Side-chain changes in a minibinder against a Larsenimonas SCP-2 family protein

A tryptophan on the N-terminal helix was the most distinctive residue of the site, lying beside a phenylalanine in a hydrophobic strip bordered by lysines and arginines. The target was an SCP-2 sterol transfer family protein from Larsenimonas, possibly a single domain of it, and the binder had 89 residues. All structures were modeled, and all effects on binding were computed estimates that had not been tested by experiment.

Target sequence: MKLRFVLWMLGQLLKRAWRRQPEFRDAVAEKGPLHFGIGLEDLSVARHYHLHADGVEAGEGLPISTQLELRFRDADAAVAFLKRPSPRHFREALMSHRLRVVGDVARLDTLQALLRYLRR

Starting binder sequence: SVRELVRRLLEAYERGDLVAAALIFYELIEEYPRELLPYADEVERRVVRQRGRGDLDPDADEFNRHMLELLKEVEDRDTLERYLEPAAA

Computed backbone of the complex, before any changes:
Amino acid sequence: MKLRFVLWMLGQLLKRAWRRQPEFRDAVAEKGPLHFGIGLEDLSVARHYHLHADGVEAGEGLPISTQLELRFRDADAAVAFLKRPSPRHFREALMSHRLRVVGDVARLDTLQALLRYLRR
Amino acid sequence: SVRELVRRLLEAYERGDLVAAALIFYELIEEYPRELLPYADEVERRVVRQRGRGDLDPDADEFNRHMLELLKEVEDRDTLERYLEPAAA
Repeated sequence: MKLRFVLWMLGQLLKRAWRRQPEFRDAVAEKGPLHFGIGLEDLSVARHYHLHADGVEAGEGLPISTQLELRFRDADAAVAFLKRPSPRHFREALMSHRLRVVGDVARLDTLQALLRYLRR
Repeated sequence: SVRELVRRLLEAYERGDLVAAALIFYELIEEYPRELLPYADEVERRVVRQRGRGDLDPDADEFNRHMLELLKEVEDRDTLERYLEPAAA
């Protein structure tokens, strides 16, 4: 399933941004720590990410320590959003019920701001 | 060409640039899965050889598992499509 690979790539892109972009490191230090996860509603595929002052970690699943979860209705919805993440696409996914946010929604603006550093 | 993409994939993979390798591999499985198939054995051999050589970075281990799994899925889809392919008009 391509979603597992895409979620793994997201972790690698976050780690690369940490290594290469001082502005990303500064943003994480200022706004973090952030522990978030992405997966399917049934949790058959899920991955978590921890952004903090000392770096980036990622792993399978959604541990209880996760502050914020993005749960997608199905793999196609998840891959479609992750290919082109934007506030508009995020809002459209929420309004169409392809995406549900679980947990600390106050951290959502931080997540969206940090994901912009992963530009193509 | 697909041959050039595979060459670049293997070069990035061998130098440990996992992000570059992953992006090329994703393009291959997304856009050119049938054209990737003649190279699948070579890619698999490189992954198996790398795993046998050394103590592994966990990220590289995980990438290797994804590559082998996705190559298998492409191969299985091709086999199934050949069985289900309708007769040519």

The binder met the target through its second and fourth helices. On the second, V19, A22, F25 and Y26 lay along a surface that included target F5, W8, M9 and Q12, while E30 paired with target K2 and K83. The fourth helix reached the site through D59, E62, F63, H66, L70 and E73. Each mutant was made from the best design so far, the incumbent, and compared with it. Every change below is in the binder.

L18W replaced a second-helix leucine that only grazed target W8. The mutant ranked worse and was set aside. The tryptophan found no lasting partner, and binder A22, Y26 and E62 lost their respective contacts with target W8, M9 and R47. The large ring probably fitted poorly at this edge and disturbed its neighbors.

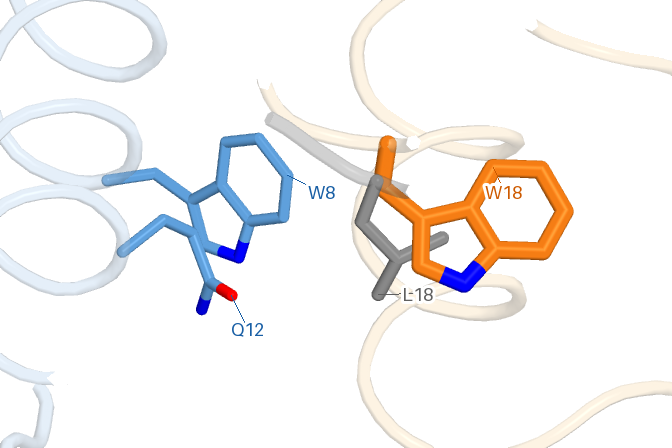
L18W beside target W8 and Q12, with the old side chain in gray, the new one in orange and target residues in blue. Dashes in these pictures mark polar contacts in a single prediction; some don't hold up in repeat predictions, and the text doesn't count them.

L70Y changed a fourth-helix leucine that rested against target K2 and F5. The result was a poorer predicted binder. The tyrosine kept those contacts, reached target M1 and formed a hydrogen bond to the K2 backbone. However, binder A22 parted from target M9, F25 from target F5, and E73 from the backbone of target M1. The bulkier side chain may have made its own contacts at the expense of the wider fit.

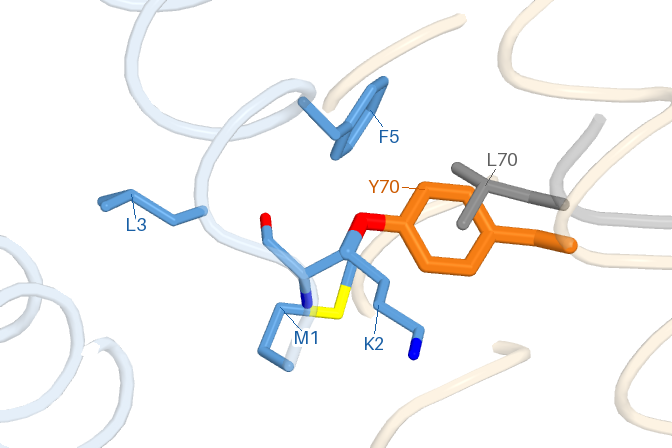
L70Y with target M1, K2, L3 and F5.

D59A removed a fourth-helix aspartate that lay against target Q12, formed a hydrogen bond with it and made a salt bridge to target K15. This was predicted to be very harmful, and the mutant could not be placed reliably on the target. Alanine can make neither polar interaction, which suggested that the carboxylate anchored this end of the interface.

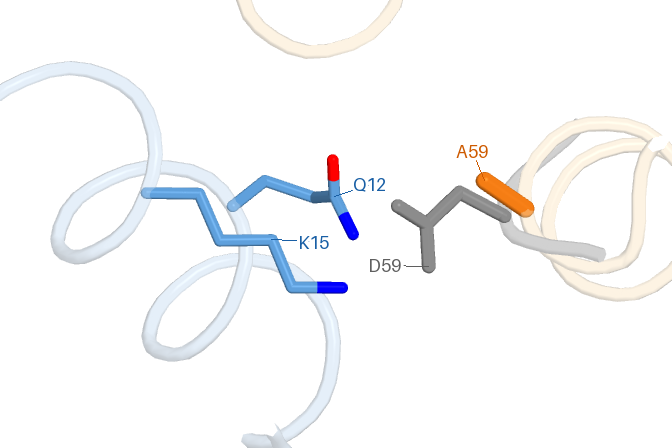
D59A laid onto the incumbent's pose, with target Q12 and K15.

H66F altered a fourth-helix histidine nestled among target R4, F5 and W8. The mutant was superior by the score and became the incumbent. The phenylalanine retained these partners and added target M1. Binder E62 gained a hydrogen bond to target W8, although A22 lost contact with that residue, and binder E73 now leaned on target M1 instead of bonding to its backbone. A fully nonpolar ring probably suited these aromatic surroundings better than the polar imidazole.

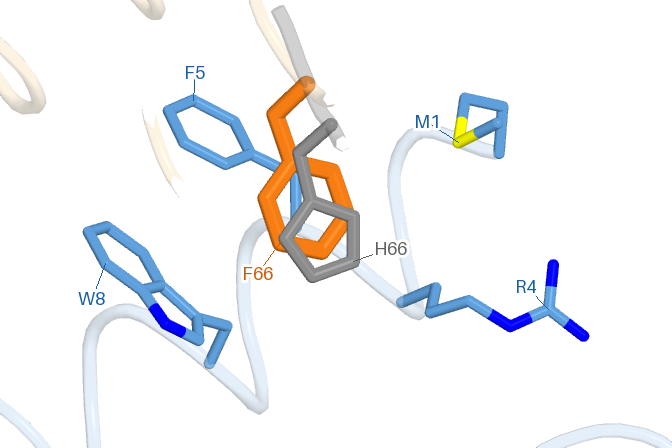
H66F with target M1, R4, F5 and W8.

E31Q and E62R were introduced together. E31, on the second helix, had only a marginal contact with target K83, while E62, on the fourth, lay against target W8 and was hydrogen-bonded to it. The double mutant ranked worse. Q31 had no persistent partner. R62 stayed against W8 without the hydrogen bond and formed a salt bridge with target E60, but it also came close to the like charge of target R47. Making the binder more positive beside a basic surface was a plausible cause, though the two changes were not separated.

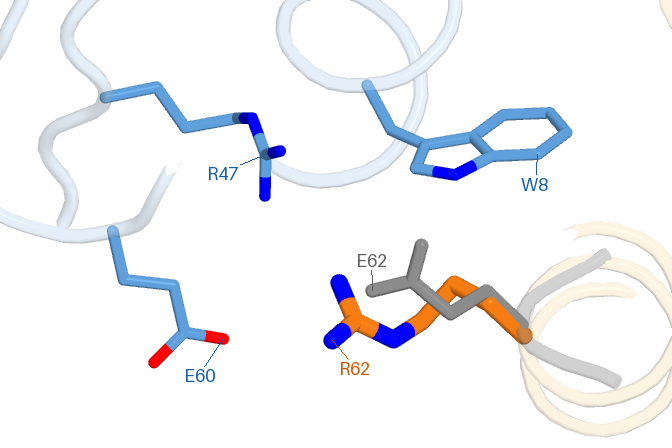
E62R with target W8, R47 and E60.

R15A shortened a first-helix arginine that had no regular contact with the target. The change was predicted to be harmless but brought no gain, so the incumbent stood. The alanine was likewise out of contact, as expected for a position outside the interface.

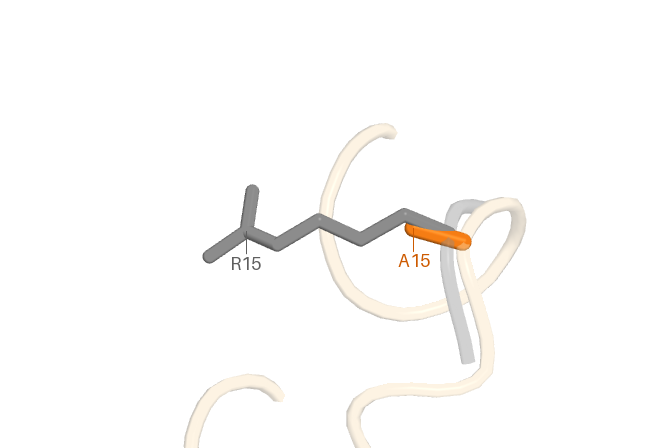
R15A, with no target residue near enough to be drawn.

F25K put a lysine in place of the second-helix phenylalanine that lay against target F5. The mutant was a far poorer predicted binder, with no dependable model of the complex. The likely cost was twofold: an aromatic contact was removed, and a positive charge was brought to a hydrophobic patch on an already basic helix.

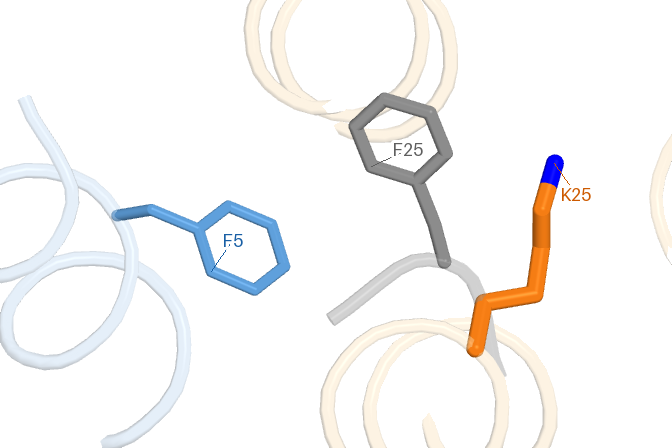
F25K with target F5.

V19I and I29P changed both ends of the second helix. V19 sat against target Q12 and R16, whereas I29 only brushed target K2. This mutant ranked far worse, and its position on the target was left uncertain. Proline lacks the amide hydrogen needed for helical hydrogen bonding, so distortion near residue 29 was the more obvious explanation. Crowding by the larger residue 19 could not be excluded.

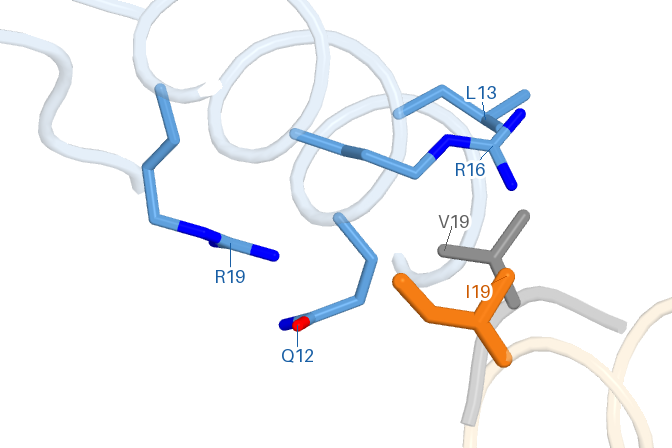
V19I with target Q12, L13, R16 and R19.

Y26I replaced the second-helix tyrosine that spanned target F5, V6 and M9. It was inferior by the score. The isoleucine touched target M1 and F5 but no longer reached V6 or M9. Binder L18 and A22 gained contact with target W8, and L70 with target K2, but the F25 contact with target F5, the E30 salt bridge to target K2 and the E62 hydrogen bond to target W8 were lost. A shorter, branched side chain apparently could not cover the same surface as a ring.

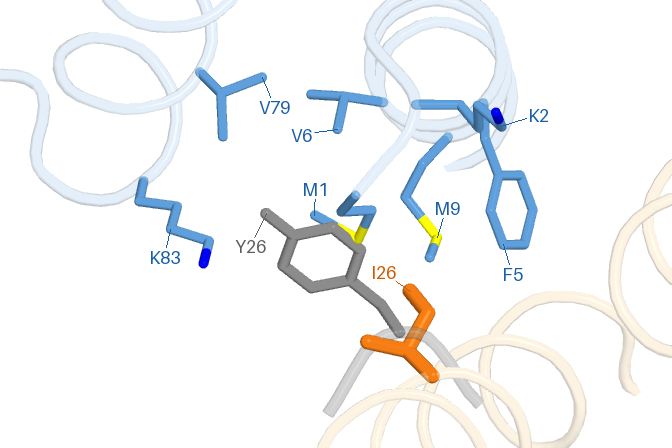
Y26I with target M1, K2, F5, V6, M9, V79 and K83.

Y26F removed only the hydroxyl from the same tyrosine, which contacted target F5, V6 and M9. The mutant was a better predicted binder and took over as the incumbent. The phenylalanine held the existing contacts and also met target K2 and K83, and binder E30 settled against K83. Together with Y26I, this suggested that the site favored an aromatic ring but had little use for the hydroxyl, which is costly to bury without a partner.

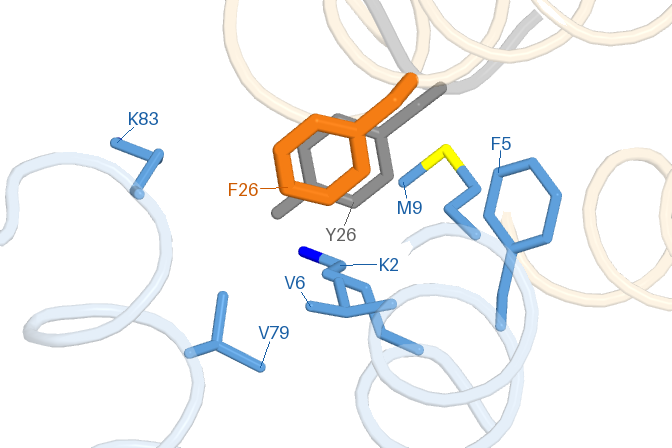
Y26F with target K2, F5, V6, M9, V79 and K83.

E14D and L18V shortened a residue on the first helix and another on the second, neither of which was then in sustained contact with the target. The pair was predicted to be helpful, and both changes were carried forward. D14 remained away from the interface, but V18 lay against target W8, and binder L23 gained a contact with target L13. A compact residue at 18 may have allowed a closer approach, consistent with the earlier result for tryptophan, although neither change was tested alone.

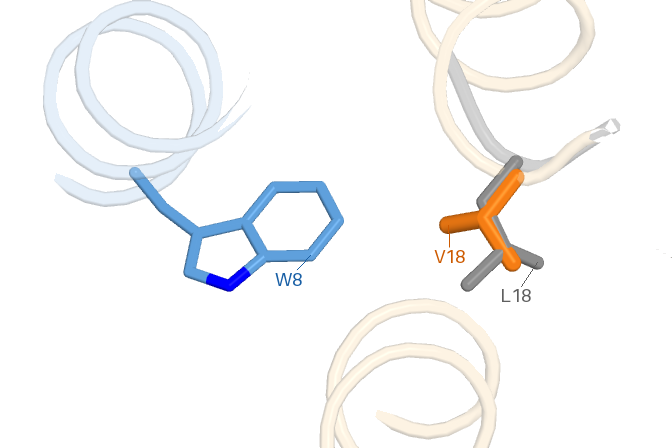
L18V with target W8.

A60T changed a fourth-helix alanine that adjoined binder D59 but did not itself engage the target. The mutant ranked about level with the incumbent and was not adopted. The threonine did not engage the target either, so its added bulk and hydroxyl presumably had nothing to act on.

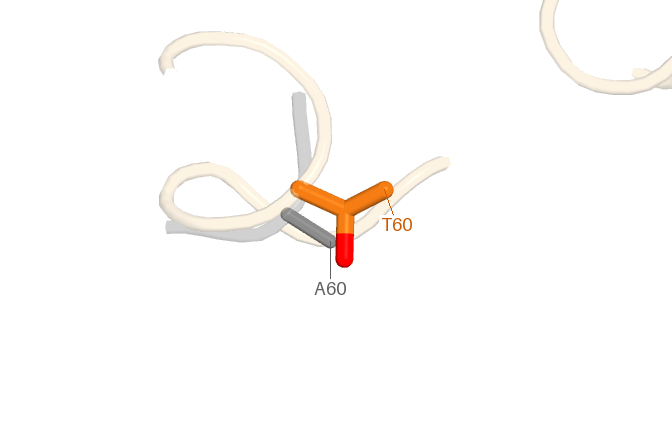
A60T, with no target residue within drawing range.

N64D placed a negative charge at another fourth-helix position without a stable target partner. Predicted binding was essentially unchanged, and the incumbent was kept. The aspartate formed no contact, suggesting that extra acid offered little unless it could reach a basic residue.

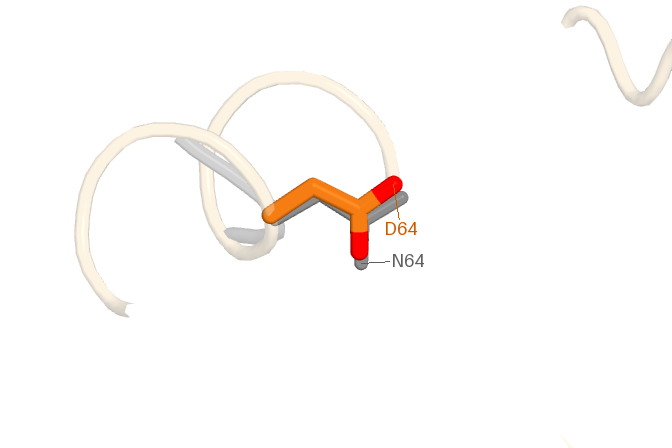
N64D, with no target residue close enough to appear.

E62Q neutralized the glutamate that lay against target W8 and formed a hydrogen bond with it. By the score, the mutant was equivalent to the incumbent, which remained in place. The glutamine kept the contact without the hydrogen bond, and binder F26 lost touch with target K83. Neither the charge nor the bond seemed essential. The poorer result with E31Q and E62R therefore probably had another cause, such as the added positive charge.

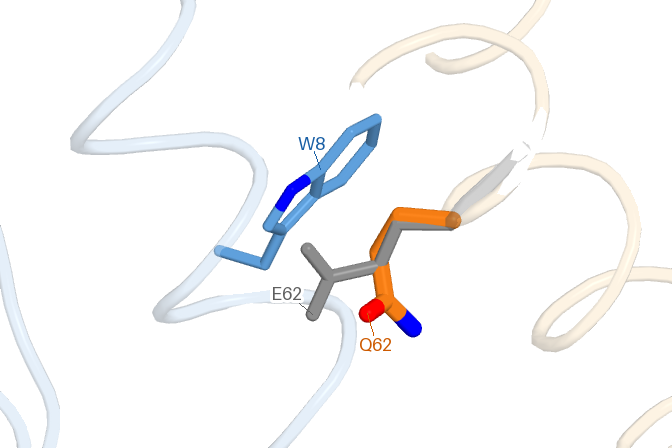
E62Q with target W8.

L23Q and E30V were combined on the second helix. L23 touched target L13, while E30 formed salt bridges with target K2 and K83 and lay along the latter. The combination was predicted to be harmful. Q23 stayed against L13 and added a hydrogen bond to target R16, but V30 kept only a nonpolar contact with K83. Binder V18 also lost target W8, and F26 lost target K2. The missing salt bridges were a likely cause, though this mutant alone could not show it.

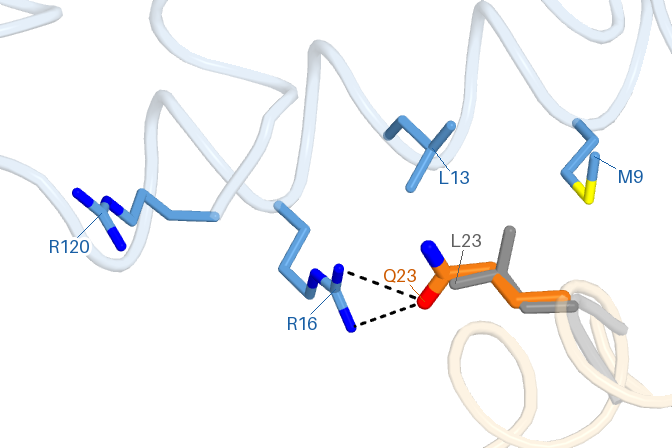
L23Q with target M9, L13, R16 and R120.

L23A was paired with E62Q, changing the leucine beside target L13 and the glutamate bonded to target W8. This mutant ranked worse. The alanine no longer reached L13 and only skimmed target M9, while Q62 remained against W8. Since E62Q had been neutral alone, the loss probably came from leaving residue 23 too short to meet L13.

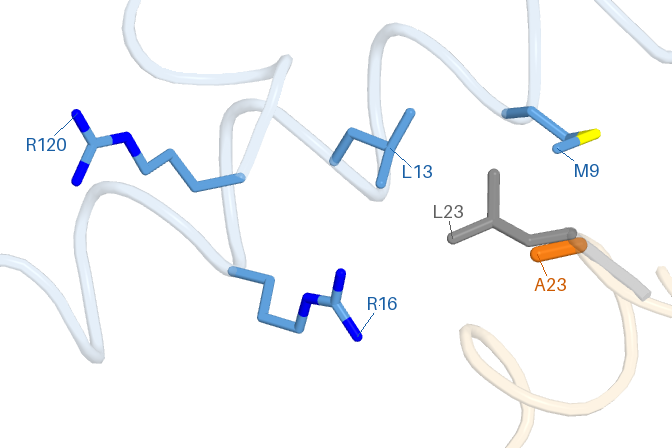
L23A with target M9, L13, R16 and R120.

E31D shortened the second-helix glutamate, which in the current incumbent formed a salt bridge with target K83. The change was predicted to be neutral and was not retained. The aspartate made the same bridge, so either length of acid appeared to serve at this edge.

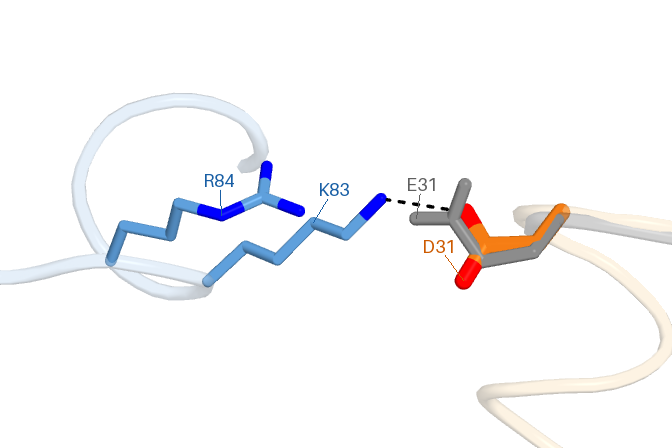
E31D with target K83 and R84.

L23Q was next paired with E62Q, again altering the residues that met target L13 and W8. The mutant ranked about the same as the incumbent and did not replace it. Q23 touched L13 and formed a hydrogen bond to target R16, and Q62 lay against W8. Position 23 thus seemed to accept a polar side chain of sufficient length. This also pointed to E30V as the costly change in the earlier pair containing L23Q.

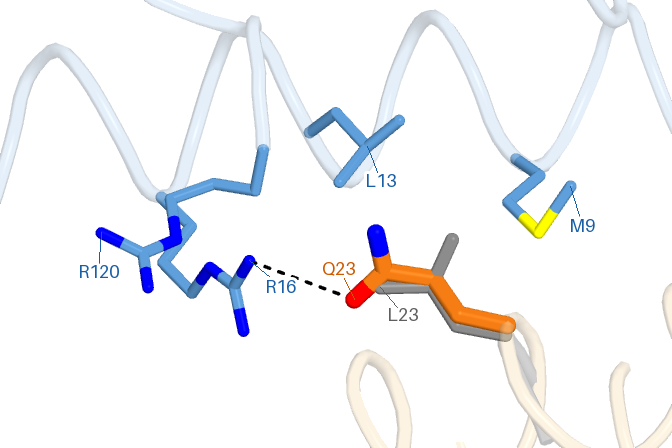
L23Q, from the mutant also carrying E62Q, with target M9, L13, R16 and R120.

L70I exchanged the leucine, by now in contact with target M1, K2 and F5, for its isomer. The mutant was neither superior nor inferior by the score, and leucine was kept. The isoleucine held M1 and F5 but released K2, which binder I29 and E30 now lay against. Unlike tyrosine, an aliphatic residue of the same size apparently fitted with only local adjustment.

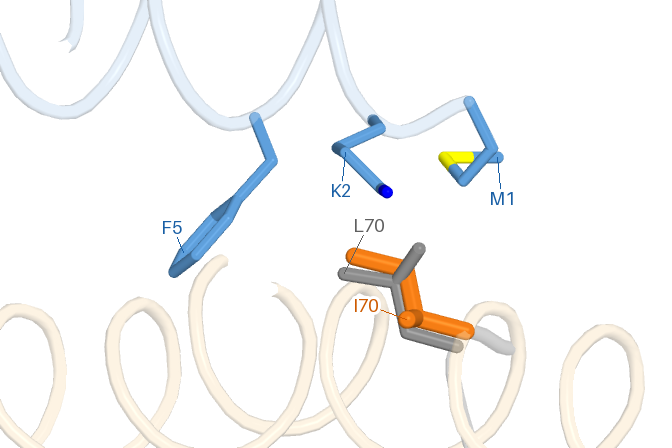
L70I with target M1, K2 and F5.

The best design overall carried E14D, L18V, Y26F and H66F. It was a far better predicted binder than the starting design, and its interface was modeled with confidence.

Final binder sequence: SVRELVRRLLEAYDRGDVVAAALIFFELIEEYPRELLPYADEVERRVVRQRGRGDLDPDADEFNRFMLELLKEVEDRDTLERYLEPAAA

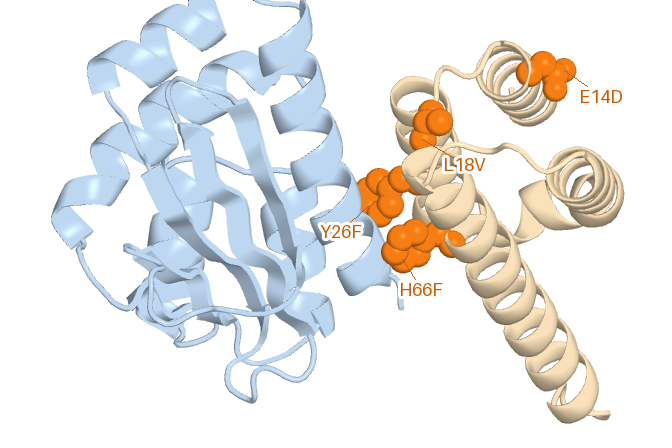
The final complex, with the target in pale blue, the binder in pale orange and side chains that differ from the start as orange spheres.

Overall, the predictions favored a nonpolar, aromatic surface around target F5 and W8, supplied by binder F25, F26, F63 and F66. Phenylalanine was preferred to tyrosine or isoleucine at 26 and to histidine at 66. Around these rings, the favored design had a compact valine at 18, a side chain at 23 long enough to reach target L13, and a medium aliphatic residue at 70. Binder V19 and A22 completed the surface but were not varied individually.

At the borders, the predictions favored aspartate at 59, facing target Q12, and apparently an acid at 30, between target K2 and K83. Either acid served at 31, glutamate or glutamine served at 62, and the changes at 15, 60 and 64 made little difference. They argued against large rings at 18 or 70, lysine at 25 and alanine at 59 and, less directly, against alanine at 23, proline at 29 and arginine at 62.